This site on the HTH marR-type domain-containing protein from Thermanaerothrix posed a problem of mixed chemistry. A binder had to span a largely helical surface that ran from acidic side chains to a cluster of arginines, with nonpolar residues between and beside them.

Target sequence: MTADLEHCVQEVVDVVMGVSRVIRSQMRRHRDPRMSVPQFRALIFIRRQMASVSDLAEHLGLTRPTTTALVDKLVRMGWVERVGDARDRRRVRLRLTQAGEAILAAAQARTQTYFLSLLAGLSPSERDCVLQAMQILRRSVLTEAPEVPSRIEGEVA

The starting design was a 65-residue minibinder with two helices.

Starting sequence: MNPYFRRRFIQVAVHYATRGEFIRRRYREGKITRRELRRLLRRARRNALADFADIAQDLRDHLKA

Co-folded model of the target and the binder:
């Protein structure tokens, strides 16, 4: 009885780790060719939260000057914009432009196409089984869905 | 090392150590056969190597920028 629950938990964690790895790899592979991997990670992080340059530097493991240069390049490419805080002019936050959102959405769409090919061989009953399992996990582990699709599937906490 | 990559490495290492211990315990408890033990450990090793290789590739790509 308890062993069945532990086995279920072990399988969920192991499979989710593996699927997340595949998603992350495919997102990286399908990113816009003009974009470096650190730039790609920066865009994903900025999409998830209203980050400062300091937050981004910590996330990427880069120095502040190196991160500032990276952000300058993203702004020049039209993917990121700086948003000032009226209460504190030294506090700058980063936001994706519409073009920045579109670049990530394109990589996400190509990653979805890859998964369609992987799952194309499932029978209708196998598909239903997977959908049912995902519904259970959503209600048991996940809270409400975001108002806007703002996270990349496959980033594991 | 970059803290992001350090966290990913540690997370992967802990996961597969825990997974391996779980698989071996199930064998000692008679819940899986020796054939299943070997298969599951081989799969876990293969997945661990895949996860570590992914981290290594990400790090190389990160350093090129």
């Amino acid at each position: 009885m308890t062993a069945d629950l532990e086995h279920c938990v072990q399988e969920v964690v192991d499979v989710v780790m593996g699927v997340s790895r595949v998603i992350r790899s495919q997102m990286r592979r399908h990113r816009d060719p003009r974009m470096s991997v650190p730039q790609f990670r920066a865009l994903i992080f900025i999409r998830r939260q209203m980050a400062s340059v300091s937050d981004l530097a910590e996330h990427l493991g880069l120095t502040r000057p190196t991160t500032t240069a990276l952000v300058d390049k993203l702004v020049r490419m039209g993917w990121v914009e700086r948003v000032g805080d009226a209460r504190d002019r030294r506090r700058v936050r980063l936001r994706l432009t519409q073009a920045g959102e579109a670049i990530l959405a394109a990589a996400q769409a190509r990653t979805q196409t890859y998964f369609l090919s992987l799952l194309a061989g499932l029978s209708p009953s196998e598909r239903d089984c997977v959908l049912q399992a995902m519904q259970i996990l959503r209600r048991s582990v996940l809270t409400e869905a975001p108002e806007v699709p703002s996270r990349i599937e496959g980033e594991v906490a | 090392m970059n803290p992001y990559f350090r966290r990913r490495f540690i997370q992967v290492a802990v996961h597969y150590a825990t997974r391996g211990e779980f698989i071996r315990r199930r064998y000692r408890e008679g819940k899986i056969t020796r054939r299943e033990l070997r298969r599951l450990l081989r799969r876990a090793r293969r997945n661990a190597l895949a996860d570590f290789a992914d981290i290594a590739q990400d790090l190389r790509d990160h350093l090129k920028a």

All structures and binding effects described here were computed, and only experiments could confirm them. Each variant was made from the working design, meaning the best one up to that point, and compared with it.

## Variant 1: D58->A

D58->A removed a carboxylate from the binder's second helix, where it had formed salt bridges with target R28 and R41. The replacement was predicted to weaken binding greatly and was dropped. No reliable bound arrangement emerged, which suggested that pairing an acid with these arginines helped anchor the helix.

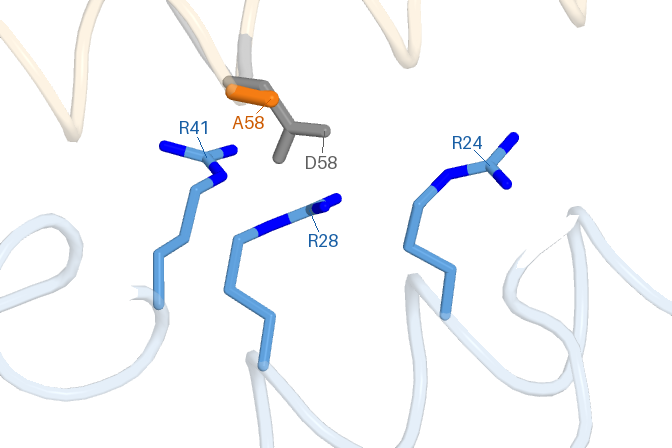
D58->A laid onto the earlier design's pose, with the old side chain in gray, the new one in orange, and target R24, R28 and R41 in blue. Only one of the repeated predictions is pictured each time, with dashes for its possible hydrogen bonds; the description keeps to bonds found in a majority of the models.

## Variant 2: P3->I

P3->I changed a proline at the start of the binder's first helix that only grazed target G61. In the prediction it appeared neutral, and proline stayed. Isoleucine found no lasting contact, so its nonpolar surface probably had little to add there.

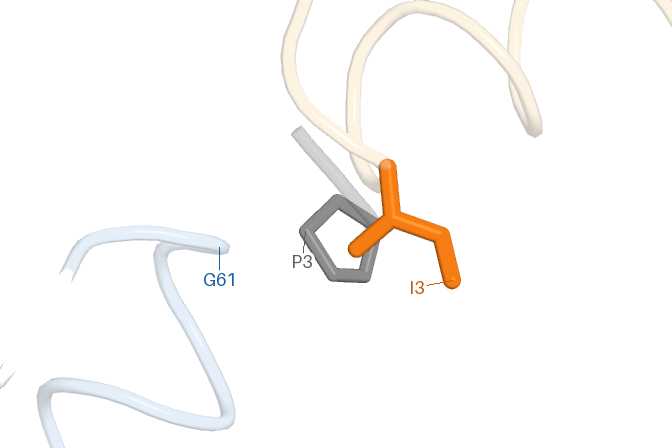
P3->I beside target G61.

## Variant 3: R26->L

R26->L replaced a first-helix arginine that lay against target H7. Modelled binding dropped sharply, and arginine was retained. The variant could not be placed with confidence. The nearby target surface was acidic, so the positive charge may have mattered along with the packing.

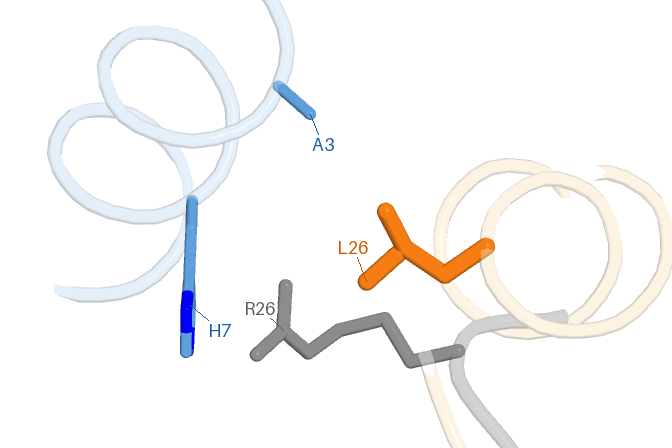
R26->L with target A3 and H7.

## Variant 4: D54->P

D54->P put proline in the second helix, where aspartate had rested on target R21 and paired with R24 and R28. With proline in place, predicted binding was far worse, and the variant was discarded. It had no dependable pose. Proline removes the charge and also disrupts helical hydrogen bonding, so either effect could have been responsible.

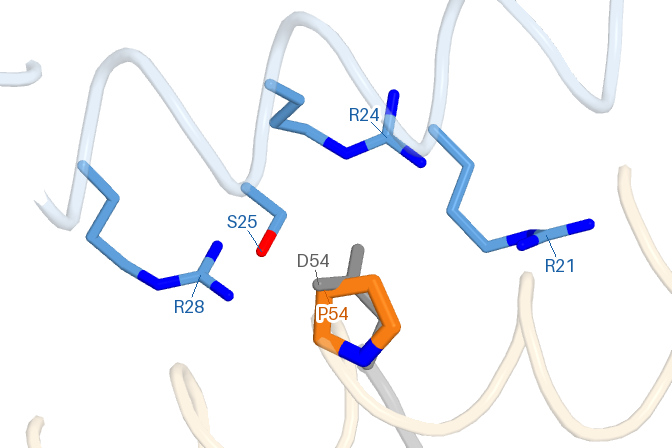
D54->P laid onto the earlier design's pose, with target R21, R24, R25's position shown as S25, and R28.

## Variant 5: R19->K

R19->K altered a first-helix arginine that formed salt bridges with target E11 and D14 and a hydrogen bond to the Q10 backbone. It was likely a setback, as computed, and was not kept. The binder's placement became uncertain. Since lysine preserved the charge, arginine's reach and broader hydrogen-bonding group probably mattered.

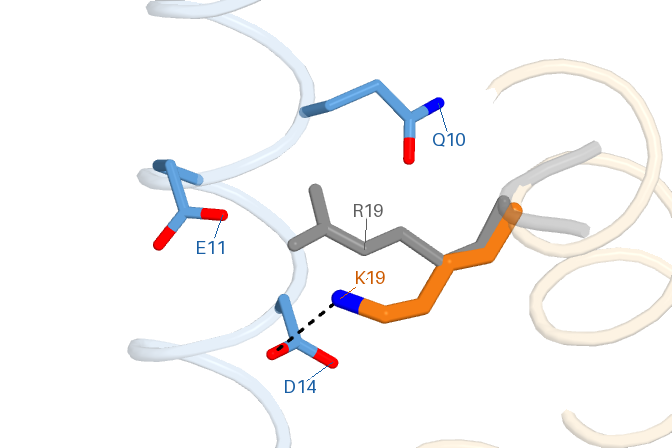
R19->K with target Q10, E11 and D14.

## Variant 6: D51->Y

D51->Y exchanged a second-helix aspartate, salt-bridged to target R21, for an aromatic residue. The replacement was predicted to strengthen binding and entered the working design.

Tyrosine lay against target M17 and R21, and binder V12 also met M17. Elsewhere, binder R19 lost its hydrogen bond to the target Q10 backbone, binder A50 its packing with target R21, and binder D54 its salt bridge to target R24. Covering the methionine and the arginine's hydrocarbon stem apparently outweighed those losses.

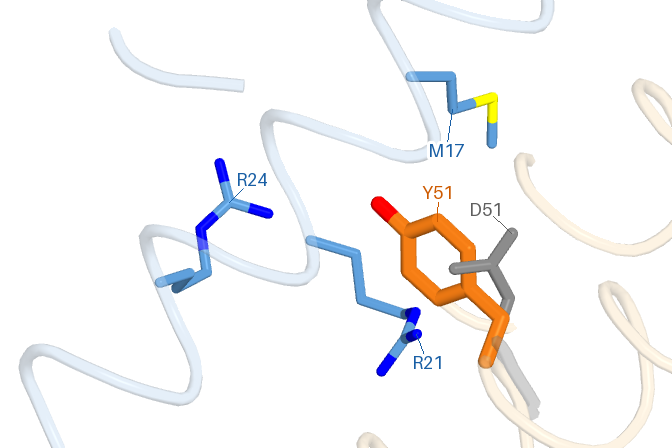
D51->Y with target M17, R21 and R24.

## Variant 7: R25->Y

R25->Y replaced the first-helix arginine that paired with target E6. It appeared to compromise modelled binding and was set aside. Tyrosine only brushed E6, probably a poor substitute for the attraction between opposite charges.

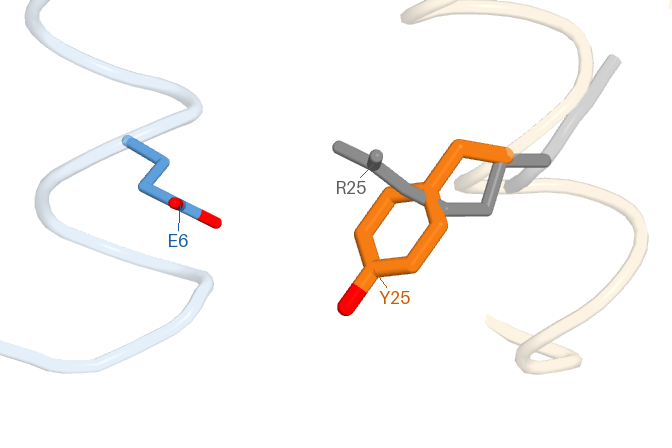
R25->Y beside target E6.

## Variant 8: Y4->D

Y4->D placed an acid early in the first helix, where tyrosine had leaned on target R41. Predicted binding fell, so the replacement was not adopted.

The new aspartate formed a salt bridge with R41, but binder D58 lost its own to that residue. Binder D54 switched its pairing from target R28 to R21, and binder V12 left target M17. The added acid may have competed for an arginine that was already engaged.

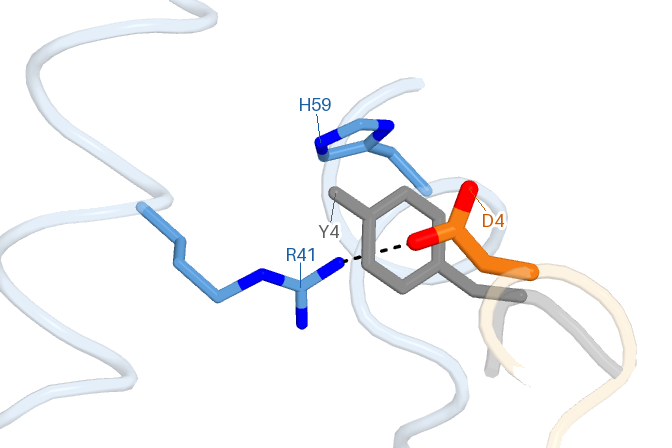
Y4->D with target R41 and H59.

## Variant 9: D61->M

D61->M changed an aspartate near the end of the second helix that touched target V37. With methionine there, the binder was expected to bind about equally well, and aspartate stayed. Methionine touched the same valine, suggesting that this contact did not depend on charge.

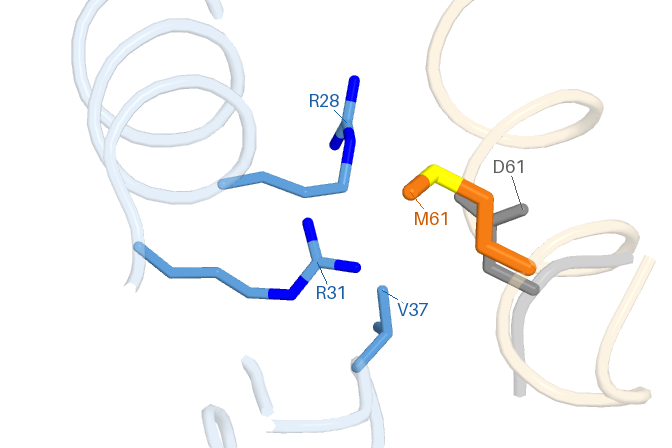
D61->M with target R28, R31 and V37.

## Variant 10: Y4->I

Y4->I substituted a branched nonpolar side chain for the first-helix tyrosine resting on target R41. By prediction it was likely an improvement, and it joined D51->Y in the working design.

Isoleucine settled against target H59 and L60 instead. A closer nonpolar fit probably explained the gain, which came even though binder R8 now sat near the like charge of target R28.

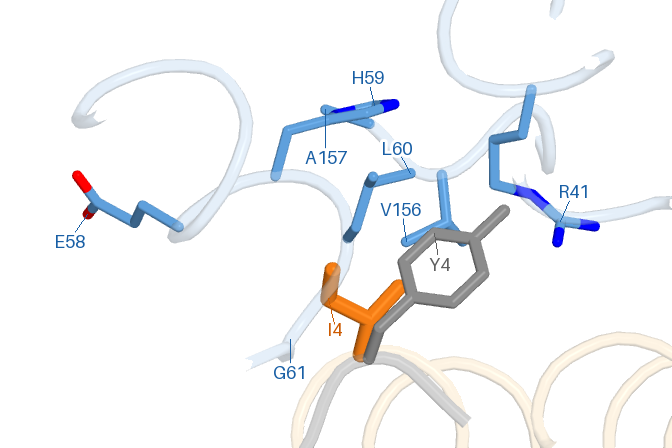
Y4->I with nearby target residues, including R41, H59 and L60.

## Variant 11: Q11->I

Q11->I replaced a first-helix glutamine in marginal contact with target M17. It strengthened computed binding and was carried forward with Y4->I/D51->Y. Isoleucine made no consistent contact with the target, so the contacts did not explain the gain.

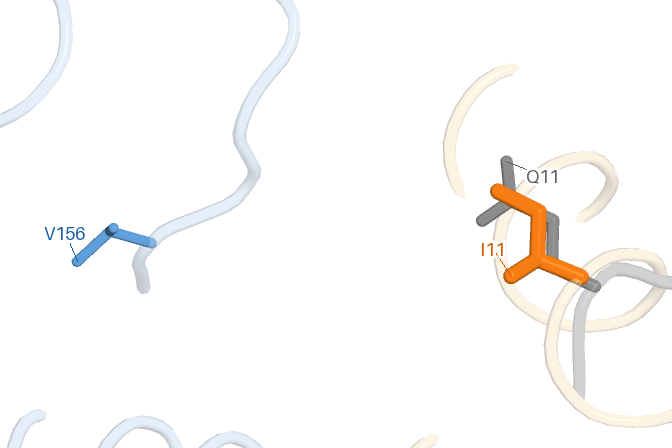
Q11->I with target V156.

## Variant 12: A48->R

A48->R introduced a long, charged side chain at a second-helix position with no regular target partner. The prediction suggested poorer binding, and alanine was kept. Arginine found no partner either, leaving no clear explanation at the interface.

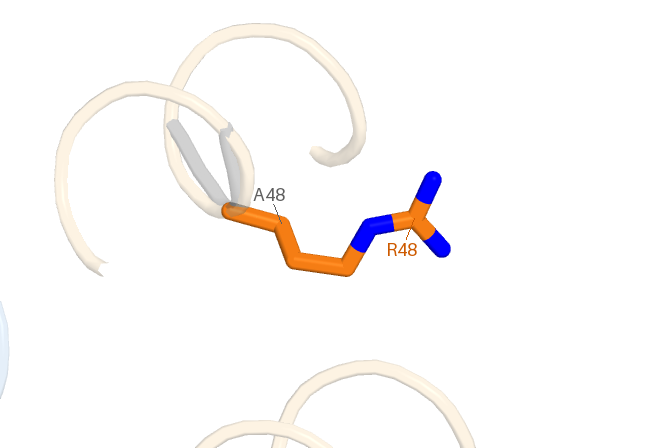
A48->R, with no target residue near enough to be drawn.

## Variant 13: F9->Y

F9->Y added a hydroxyl to a first-helix ring that had no persistent contact with the target. Modelled binding held steady, and the working design was unchanged. Tyrosine likewise stayed out of the interface, which probably explained the tolerance.

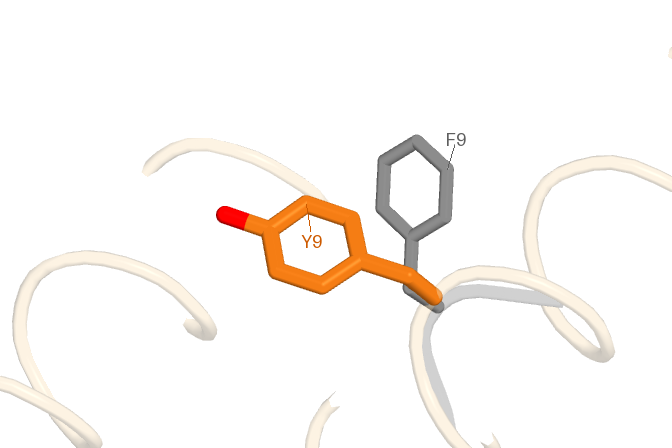
F9->Y, with no target residue within drawing distance.

## Variant 14: Y51->D

Y51->D restored the original aspartate in place of the second-helix tyrosine covering target M17 and R21. With this reversal, the binder was predicted to bind less well, so tyrosine remained.

Aspartate recovered the R21 salt bridge but did not reach M17. Binder D54 regained target R24 while losing a hydrogen bond to target S25, and binder R19 lost its bond to the target Q10 backbone. The result supported the inference that aromatic packing was worth more here than the recovered charge pairs.

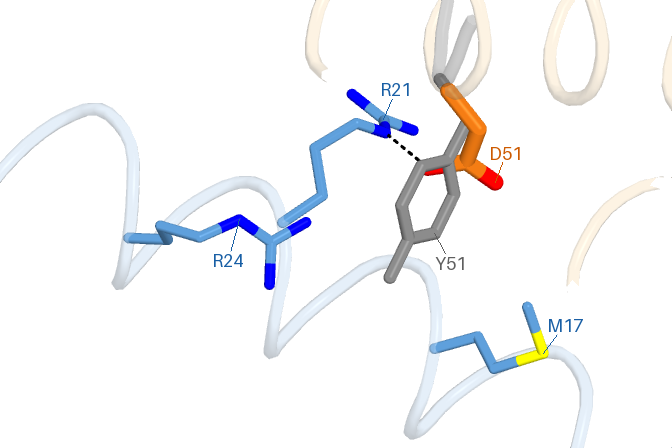
Y51->D with target M17, R21 and R24.

## Variant 15: Y51->L

Y51->L put a smaller nonpolar residue where the same tyrosine spanned target M17 and R21. It was likely a large setback for predicted binding and was dropped.

Leucine touched R21 alone. Binder Y16 and R19 gained hydrogen bonds to target D14 and Q10, respectively, while binder R26 parted from target H7 and binder D54 lost its bond to target S25. Leucine may have fared badly because it offered neither tyrosine's reach to M17 nor aspartate's charge.

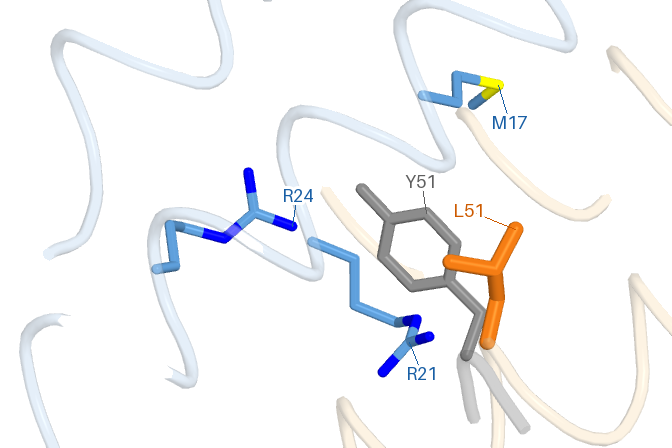
Y51->L with target M17, R21 and R24.

## Variant 16: I4->T

I4->T made the first-helix residue against target H59 and L60 smaller and more polar. It greatly weakened predicted binding, and isoleucine was retained.

Threonine kept H59 but lost L60. Binder F5 picked up target R41 and binder R8 moved away from target R28, evidently without compensating. Of the residues tried at this position, only isoleucine packed against L60, which pointed to that nonpolar contact as its advantage.

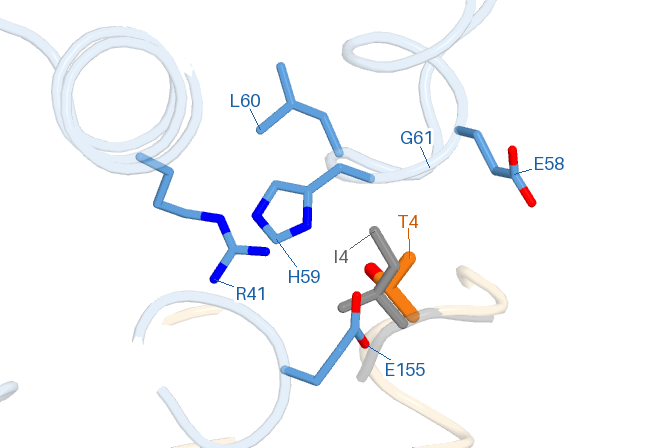
I4->T with nearby target residues, including R41, H59 and L60.

## Variant 17: A50->K

A50->K lengthened a second-helix residue that just skimmed target R21. It appeared to compromise computed binding severely and was discarded. No trustworthy pose resulted. Crowding or charge repulsion beside R21 was a plausible cause, but the two could not be separated.

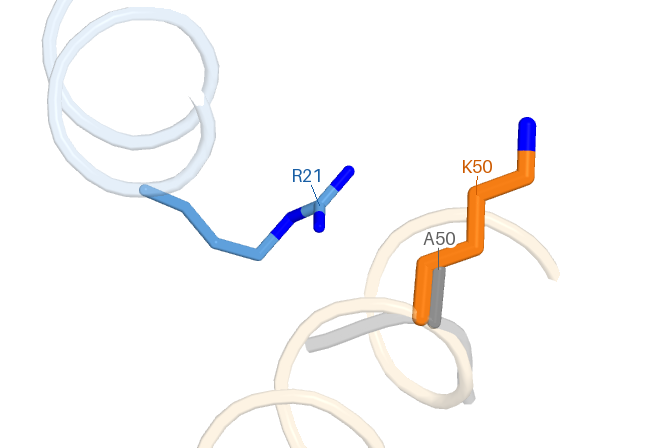
A50->K laid onto the earlier design's pose, beside target R21.

## Variant 18: R25->N

R25->N put a short, neutral amide in place of the first-helix arginine paired with target E6. Binding dropped in the model, and arginine stayed. Asparagine had no stable target contact, and binder R19 lost its hydrogen bond to the target Q10 backbone. As with tyrosine at this position, the missing salt bridge was the likely cost.

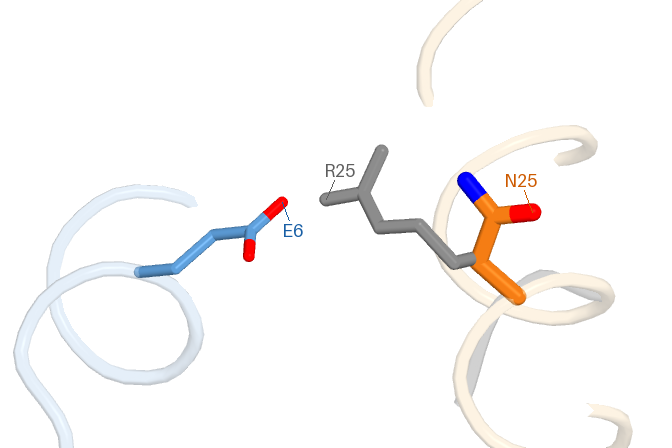
R25->N beside target E6.

## The resulting design and what the target favors

The best design overall carried Y4->I/Q11->I/D51->Y. It was predicted to bind far better than the starting design, and its interface was modelled with confidence.

Final sequence: MNPIFRRRFIIVAVHYATRGEFIRRRYREGKITRRELRRLLRRARRNALAYFADIAQDLRDHLKA

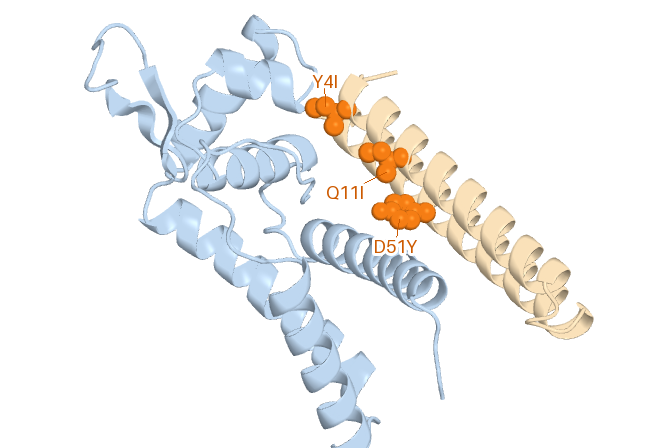
The whole final complex, with the target in pale blue, the binder in pale orange and the side chains changed from the start as orange spheres.

The predictions favored a binder that matched each charged region of the target. On the acidic side, that meant arginine at binder position 19 for target E11 and D14, at 25 for E6, and at 26 for H7 and, in the final complex, D4. On the basic side, it meant aspartate at binder position 58 for target R28 and R41, and probably at 54, although only proline was tried there.

They also favored packing of a particular shape: tyrosine at binder position 51 across target M17 and R21, and isoleucine at position 4 against target H59 and L60. Isoleucine at binder position 11 helped for reasons unknown. Binder N2, H15, K31 and H62 made contacts but were never varied, nor was binder R8, which remained close to the target's arginines. Positions 3, 9 and 61 of the binder each tolerated the one replacement tried.

The binder changes that the predictions disfavored were removing the charge at 25, 26 or 58, lysine at 19, proline at 54, aspartate or threonine at 4, aspartate or leucine at 51, and long basic side chains in place of the alanines at 48 and 50.